Nanobody side chains against a helical DEK domain

How does a binder cover a greasy patch of helix when it is bordered by charged side chains that prefer to stay in water? That is the problem at this site on a DEK C-terminal domain-containing protein from Trichonephila, where phenylalanine, leucine and tyrosine lie among acidic residues and arginines. Every structure and outcome here is computed rather than measured, with effects judged by comparing predicted interfaces.

Target sequence: MYKNALKEDLIRVVEELDGTVESSDTVAKLKTKIEKSSTFESDADFVKTLIKNYIDERVSRNERQATLEKQKIELAKLQLAQLEK

Starting nanobody: EVQLVESGGGLVKPGGSLRLSCAASGFTFRYYAMAWFRQAPGKEREFVSAILMLRSIDYARSVKGRFTISRDNAKNSLYLQMNSLRAEDTAVYYCAAKSFFFRVGEVEAYDYWGQGTLVTVSS

In silico complex, binder last:
């Protein structure tokens, strides 16, 4: 259930489950907090879906940011071309 | 068949409160991100608030601190507590559902919609 998960994703999952996240928490500690949650004990499929959804949101957000950055570069190139005329 | 049915709209004076409800059926409610949108006369439908599967919440800036979104997965229900209401909050309020967490503030991304409930804030 943690395939392609980053620490960021696990933090968001622990916070959704109303768990406490500490700045010193490792990836291993965050996974333990998830797996010991009452929600995981009662509905493991809910937690697996939640993890997947946060991973997928991050991936989509990063793809959108990369696209916006590319568009900014193209706009700057057009603006420079206008000034050089 | 998927249904989202809003209720609790009405007429209220400025500074007043209302609580909206949305009853959901026909899909696995606990897996969906849920949201409220609103549409004032002559305006486009705009984002109000969203709640992910359990408690992760987002609000439009204009309502933050005044409105509280919540959900009850056991009752397949979504709620909006509206406090300190203003004339500019007058709109038809819509319940919406989507299965994917990306861009929950965008009207075009939602799979299912309710019929709306009218909220009028007037002296």
């Amino acid at each position: 259930m943690y395939k392609n998960a980053l620490k960021e994703d696990l933090i968001r999952v622990v916070e959704e489950l109303d768990g406490t996240v500490e700045s010193s928490d490792t990836v291993a500690k965050l996974k333990t907090k998830i797996e010991k949650s009452s929600t995981f004990e009662s509905d493991a499929d809910f937690v697996k879906t939640l993890i997947k959804n946060y991973i997928d949101e991050r991936v989509s957000r990063n793809e959108r940011q990369a696209t916006l950055e590319k568009q900014k570069i193209e706009l700057a190139k057009l603006q420079l071309a206008q000034l050089e005329k | 068949e998927v249904q989202l049915v809003e209720s609790g709209g009405g007429l209220v004076k400025p500074g007043g409160s209302l609580r909206l409800s949305c009853a959901a059926s026909g899909f696995t409610f606990r897996y969906y991100a849920m949201a409220w949108f609103r549409q004032a006369p002559g305006k486009e439908r705009e984002f109000v608030s969203a709640i992910l599967m359990l408690r992760s919440i987002d609000y439009a800036r204009s309502v933050k601190g005044r409105f509280t979104i919540s959900r009850d997965n056991a009752k397949n229900s979504l709620y909006l507590q509206m406090n300190s209401l203003r004339a500019e909050d007058t709109a038809v309020y819509y319940c919406a559902a989507k299965s994917f967490f990306f861009r929950v503030g965008e009207v075009e991304a939602y799979d299912y919609w309710g019929q709306g409930t009218l909220v009028t804030v007037s002296s």

Numbering is sequential along each chain and follows no antibody scheme. Each step mutates the parent sequence, the highest-ranking design so far, in its binding loops, CDR1 to CDR3.

Glutamate in place of Arg30 in CDR1, with tyrosine in place of Phe100 in CDR3, ranks far lower. Arg30 forms a salt bridge with target Asp43 and rests against target Phe46, while Phe100 only grazes target Asp56. The variant has no reliable predicted pose. Repulsion between two acids is a plausible cause, but the two mutations are not separated.

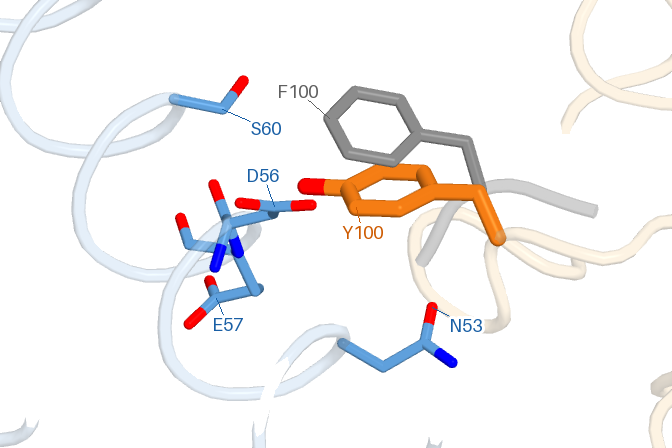
Tyrosine (orange) in place of Phe100 (gray), with target Asn53, Asp56, Glu57 and Ser60 (blue). These views use one predicted model apiece and draw its polar contacts as dashes; the description keeps to bonds found in a majority of the models.

Tyrosine in place of Phe101 in CDR3 is predicted to be strongly deleterious. The parent ring lies against target Leu50, Asn53 and Glu57, and one added hydroxyl leaves the nanobody without a confident placement. There may be no room or hydrogen-bond partner for that group.

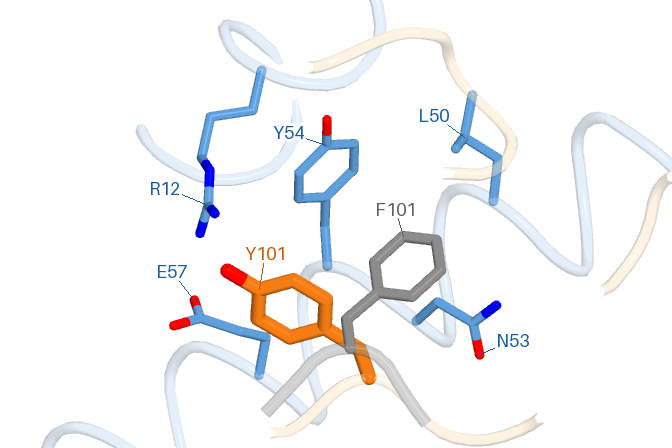
Tyrosine in place of Phe101, laid onto the parent pose, with target Arg12, Leu50, Asn53, Tyr54 and Glu57.

Glutamate in place of Ala109 in CDR3 ranks higher and enters the parent sequence. Neither residue touches the target steadily, although binder Phe100 now settles against target Ser60. The benefit may be indirect, through loop shape or overall charge.

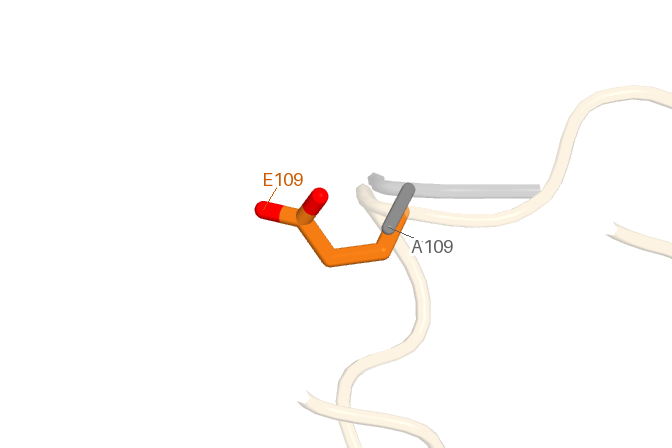
Glutamate in place of Ala109, with no target residue close enough to draw.

With proline in place of Arg103 in CDR3, the design ranks far lower. Arg103 leans on target Arg64 despite their like charges. Proline removes that repulsion, yet no dependable complex emerges, perhaps because its ring restricts the loop's backbone.

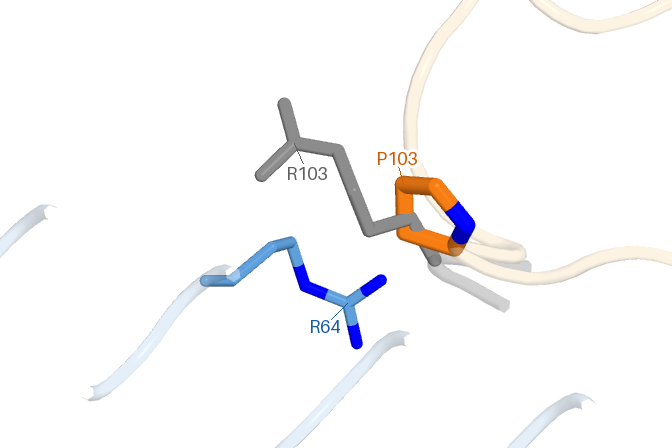
Proline in place of Arg103, with target Arg64.

Leucine in place of Met53 in CDR2 is predicted to be highly deleterious. Methionine fits against target Phe46, Thr49 and Leu50, whereas the leucine variant cannot be placed with confidence. Both are hydrophobic, which suggests that methionine's flexible, unbranched shape matters.

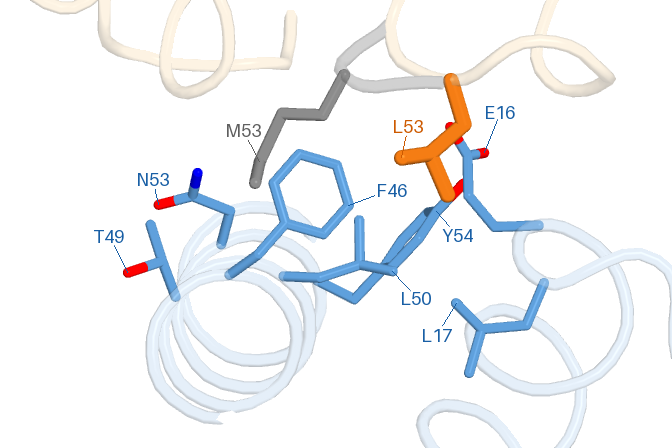
Leucine in place of Met53, laid onto the parent pose, with target Glu16, Leu17, Phe46, Thr49, Leu50, Asn53 and Tyr54.

Leucine in place of Phe101 ranks far lower. In the parent, the ring spans target Leu50, Asn53, Tyr54 and Glu57; with leucine, the pose becomes uncertain. A smaller side chain without a flat face probably cannot cover the same surface.

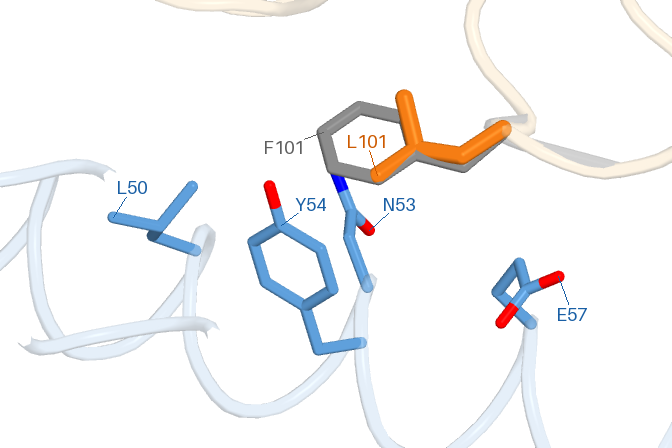
Leucine in place of Phe101, with target Leu50, Asn53, Tyr54 and Glu57.

Histidine in place of Phe100 is predicted to be beneficial and is carried forward. Phenylalanine touches target Asp56 and Ser60, while histidine keeps no steady contact. Binder Phe102 shifts from target Arg61 and Arg64 to Asp56 and Glu57, and binder Arg103 gains a hydrogen bond to target Ser60. The smaller, more polar ring may let its neighbors settle better.

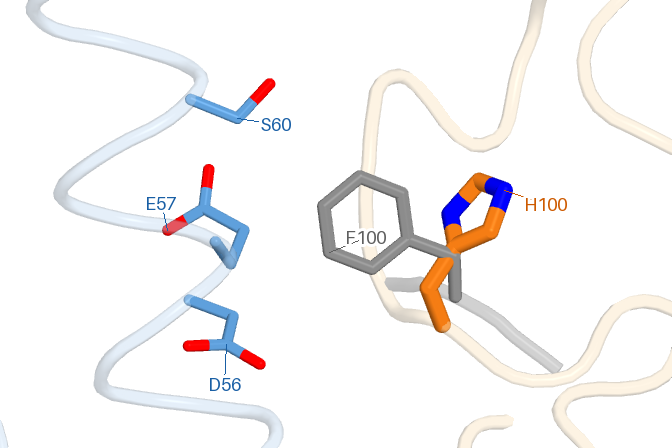
Histidine in place of Phe100, with target Asp56, Glu57 and Ser60.

Phenylalanine in place of Tyr31 in CDR1, with glycine in place of Arg103, ranks higher, and both join the parent sequence. Phe31 keeps tyrosine's contacts with target Phe46 and Thr49 and adds Asp45. Glycine gives up the hydrogen bond to target Ser60 but removes a positive charge beside target Arg64, which now forms a salt bridge with binder Glu109. Binder Phe102 moves back to target Arg61 and Arg64. Relieving repulsion without proline's rigidity may help, though either mutation could account for the gain.

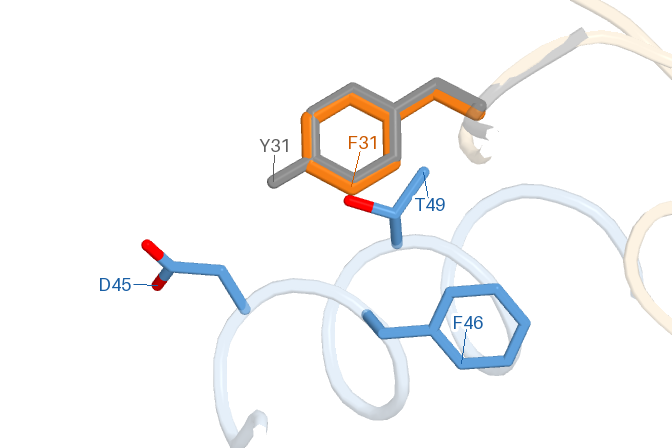
Phenylalanine in place of Tyr31, with target Asp45, Phe46 and Thr49.

With threonine in place of Met53, the design ranks far lower. Threonine hydrogen-bonds to target Glu16 but gives up methionine's contacts with target Phe46, Thr49 and Leu50. Binder Leu52 also leaves target Tyr54, and binder Glu106 loses a salt bridge to target Arg64. One polar bond appears to be poor compensation for uncovering the hydrophobic patch.

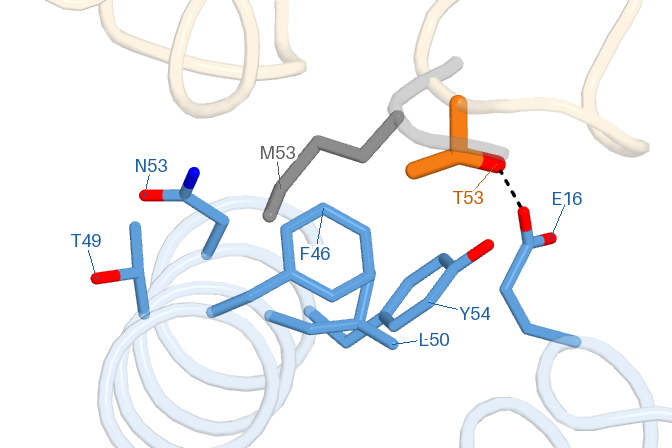
Threonine in place of Met53, with target Glu16, Phe46, Thr49, Leu50, Asn53 and Tyr54.

Asparagine in place of Arg30, with tryptophan in place of Phe102 in CDR3, is predicted to be strongly deleterious. Asparagine still touches target Phe46 but cannot form the salt bridge to Asp43. Tryptophan keeps target Ser60 while trading Arg61 and Arg64 for Asp56 and Glu57. Binder Phe31 loses part of its packing, and binder Glu109 its salt bridge. The missing charge, the larger ring or both may be responsible.

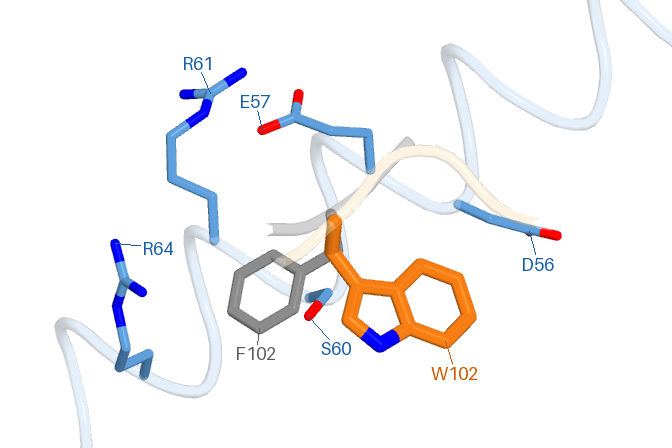
Tryptophan in place of Phe102, with target Asp56, Glu57, Ser60, Arg61 and Arg64.

Glutamine in place of Ser99 in CDR3 is predicted to be about neutral, and the parent keeps serine. Each only brushes target Asn53, so this side chain seems to contribute little.

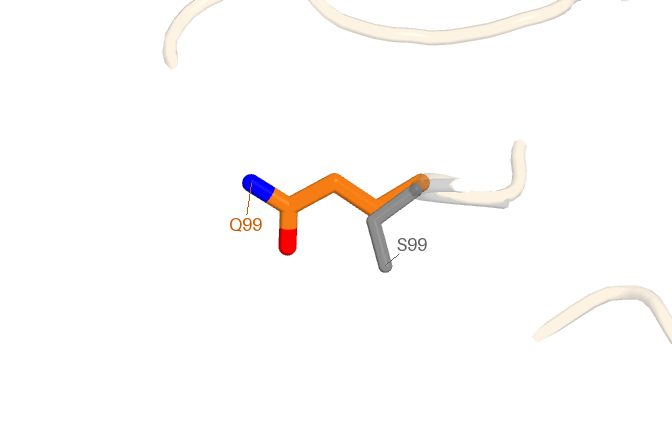
Glutamine in place of Ser99, with no target residue close enough to draw.

Arginine in place of Leu52 and lysine in place of Ser56, both in CDR2, together rank far lower. Leu52 lies against target Tyr54, and the Ser56 backbone hydrogen-bonds to target Glu16. The variant finds no convincing position. Positive charges might seem suited to this acidic region, but long side chains may crowd a closely fitted loop.

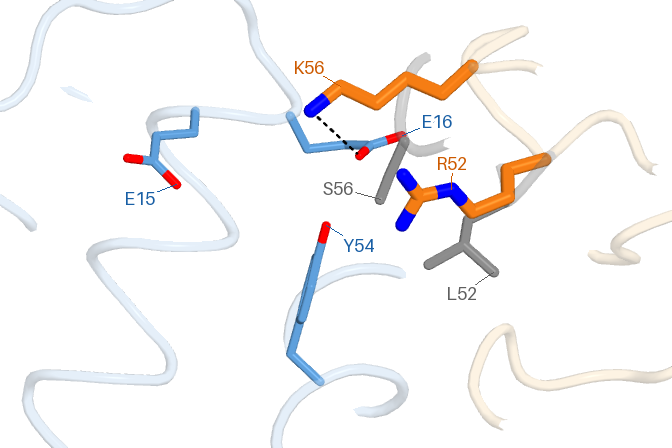
Arginine in place of Leu52 and lysine in place of Ser56, with target Glu15, Glu16 and Tyr54.

Lysine in place of Leu52, with asparagine in place of Leu54 in CDR2, is predicted to be highly deleterious. In the parent, Leu52 meets target Tyr54, while Leu54 rests on target Glu16 and Phe46 and bonds to Glu16 through its backbone. No trustworthy complex results. Both mutations put polar groups beside aromatic rings, a likely cost, but their shares are unknown.

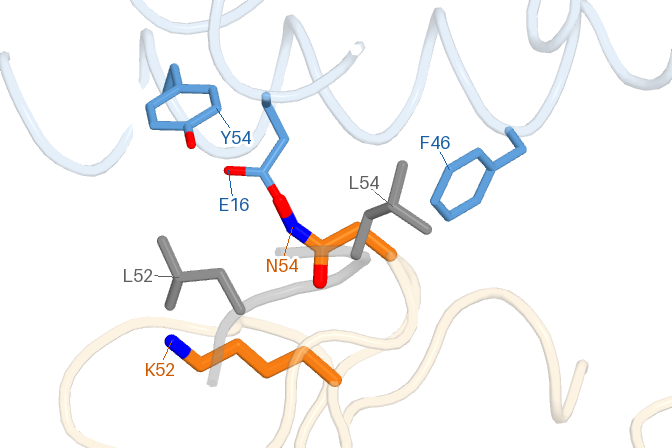
Asparagine in place of Leu54 and lysine in place of Leu52, with target Glu16, Phe46 and Tyr54.

With valine in place of Phe101 and tyrosine in place of Glu106 in CDR3, the design ranks far lower. This step removes both the ring covering target Leu50, Asn53, Tyr54 and Glu57 and an acid paired with target Arg64, leaving the pose unresolved. The other Phe101 variants suggest that valine alone could explain this, so little can be concluded about Glu106.

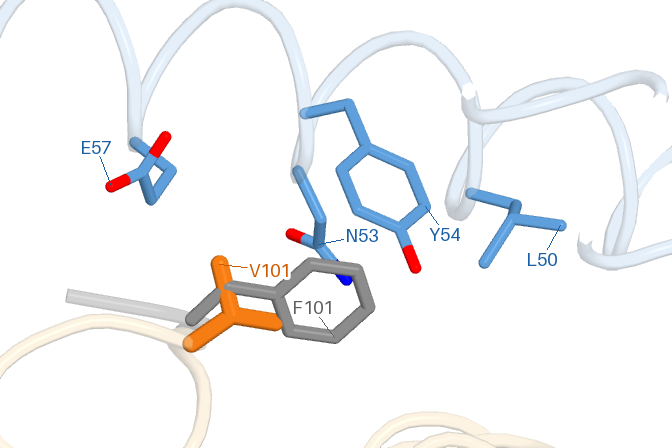
Valine in place of Phe101, with target Leu50, Asn53, Tyr54 and Glu57.

Glutamate in place of Arg55 in CDR2 is predicted to be strongly deleterious. Arginine hydrogen-bonds with target Glu16 and forms a salt bridge with target Asp18. Reversing its charge yields no reliable placement, probably because those acids now repel it.

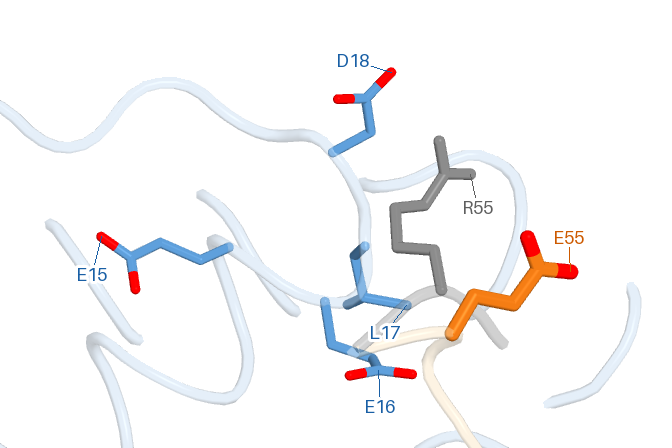
Glutamate in place of Arg55, laid onto the parent pose, with target Glu15, Glu16, Leu17 and Asp18.

Isoleucine in place of Leu52, with threonine in place of Ser99, ranks far lower. Isoleucine loses leucine's contact with target Tyr54, while threonine turns a glancing touch on target Asn53 into a backbone hydrogen bond. Binder Phe102 leaves target Arg61 and Arg64, and binder Glu109 loses its salt bridge. Both new side chains branch close to the backbone, and either could distort its loop.

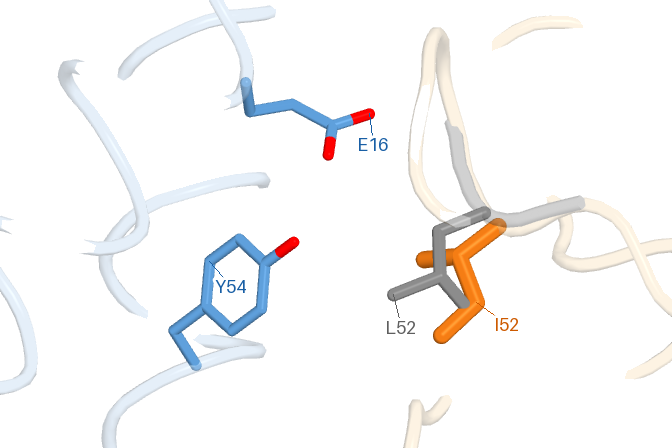
Isoleucine in place of Leu52, with target Glu16 and Tyr54.

The best design overall carries Phe31, His100, Gly103 and Glu109. It ranks far higher than the start, and its interface is predicted with confidence.

Final nanobody: EVQLVESGGGLVKPGGSLRLSCAASGFTFRFYAMAWFRQAPGKEREFVSAILMLRSIDYARSVKGRFTISRDNAKNSLYLQMNSLRAEDTAVYYCAAKSHFFGVGEVEEYDYWGQGTLVTVSS

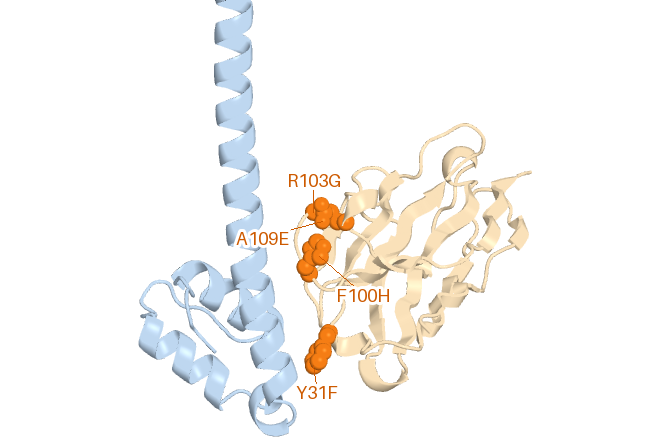
The final complex, with the target pale blue, the nanobody pale orange and the side chains that differ from the start as orange spheres.

Against this target, the predictions favor a closely fitted hydrophobic center. Binder Met53 and Phe101 cover the helix around target Leu50, supported by binder Phe31, Leu52 and Leu54, while binder Phe102 lies along target Ser60, Arg61 and Arg64. Shape appears to count as well as greasiness, since even leucine at position 53 or tyrosine at 101 ranks far lower.

Around that center, they favor complementary charges: binder Arg30 and Arg55 facing target Asp43 and Asp18, and binder Glu106 and Glu109 near target Arg64, with the CDR2 backbone hydrogen-bonded to target Glu16. Histidine suits binder position 100, glycine is accommodated at 103, and 99 accepts serine or glutamine. The predictions argue against placing acids opposite the target's acids, putting polar residues on its hydrophobic patch, or stiffening CDR3 with proline at 103.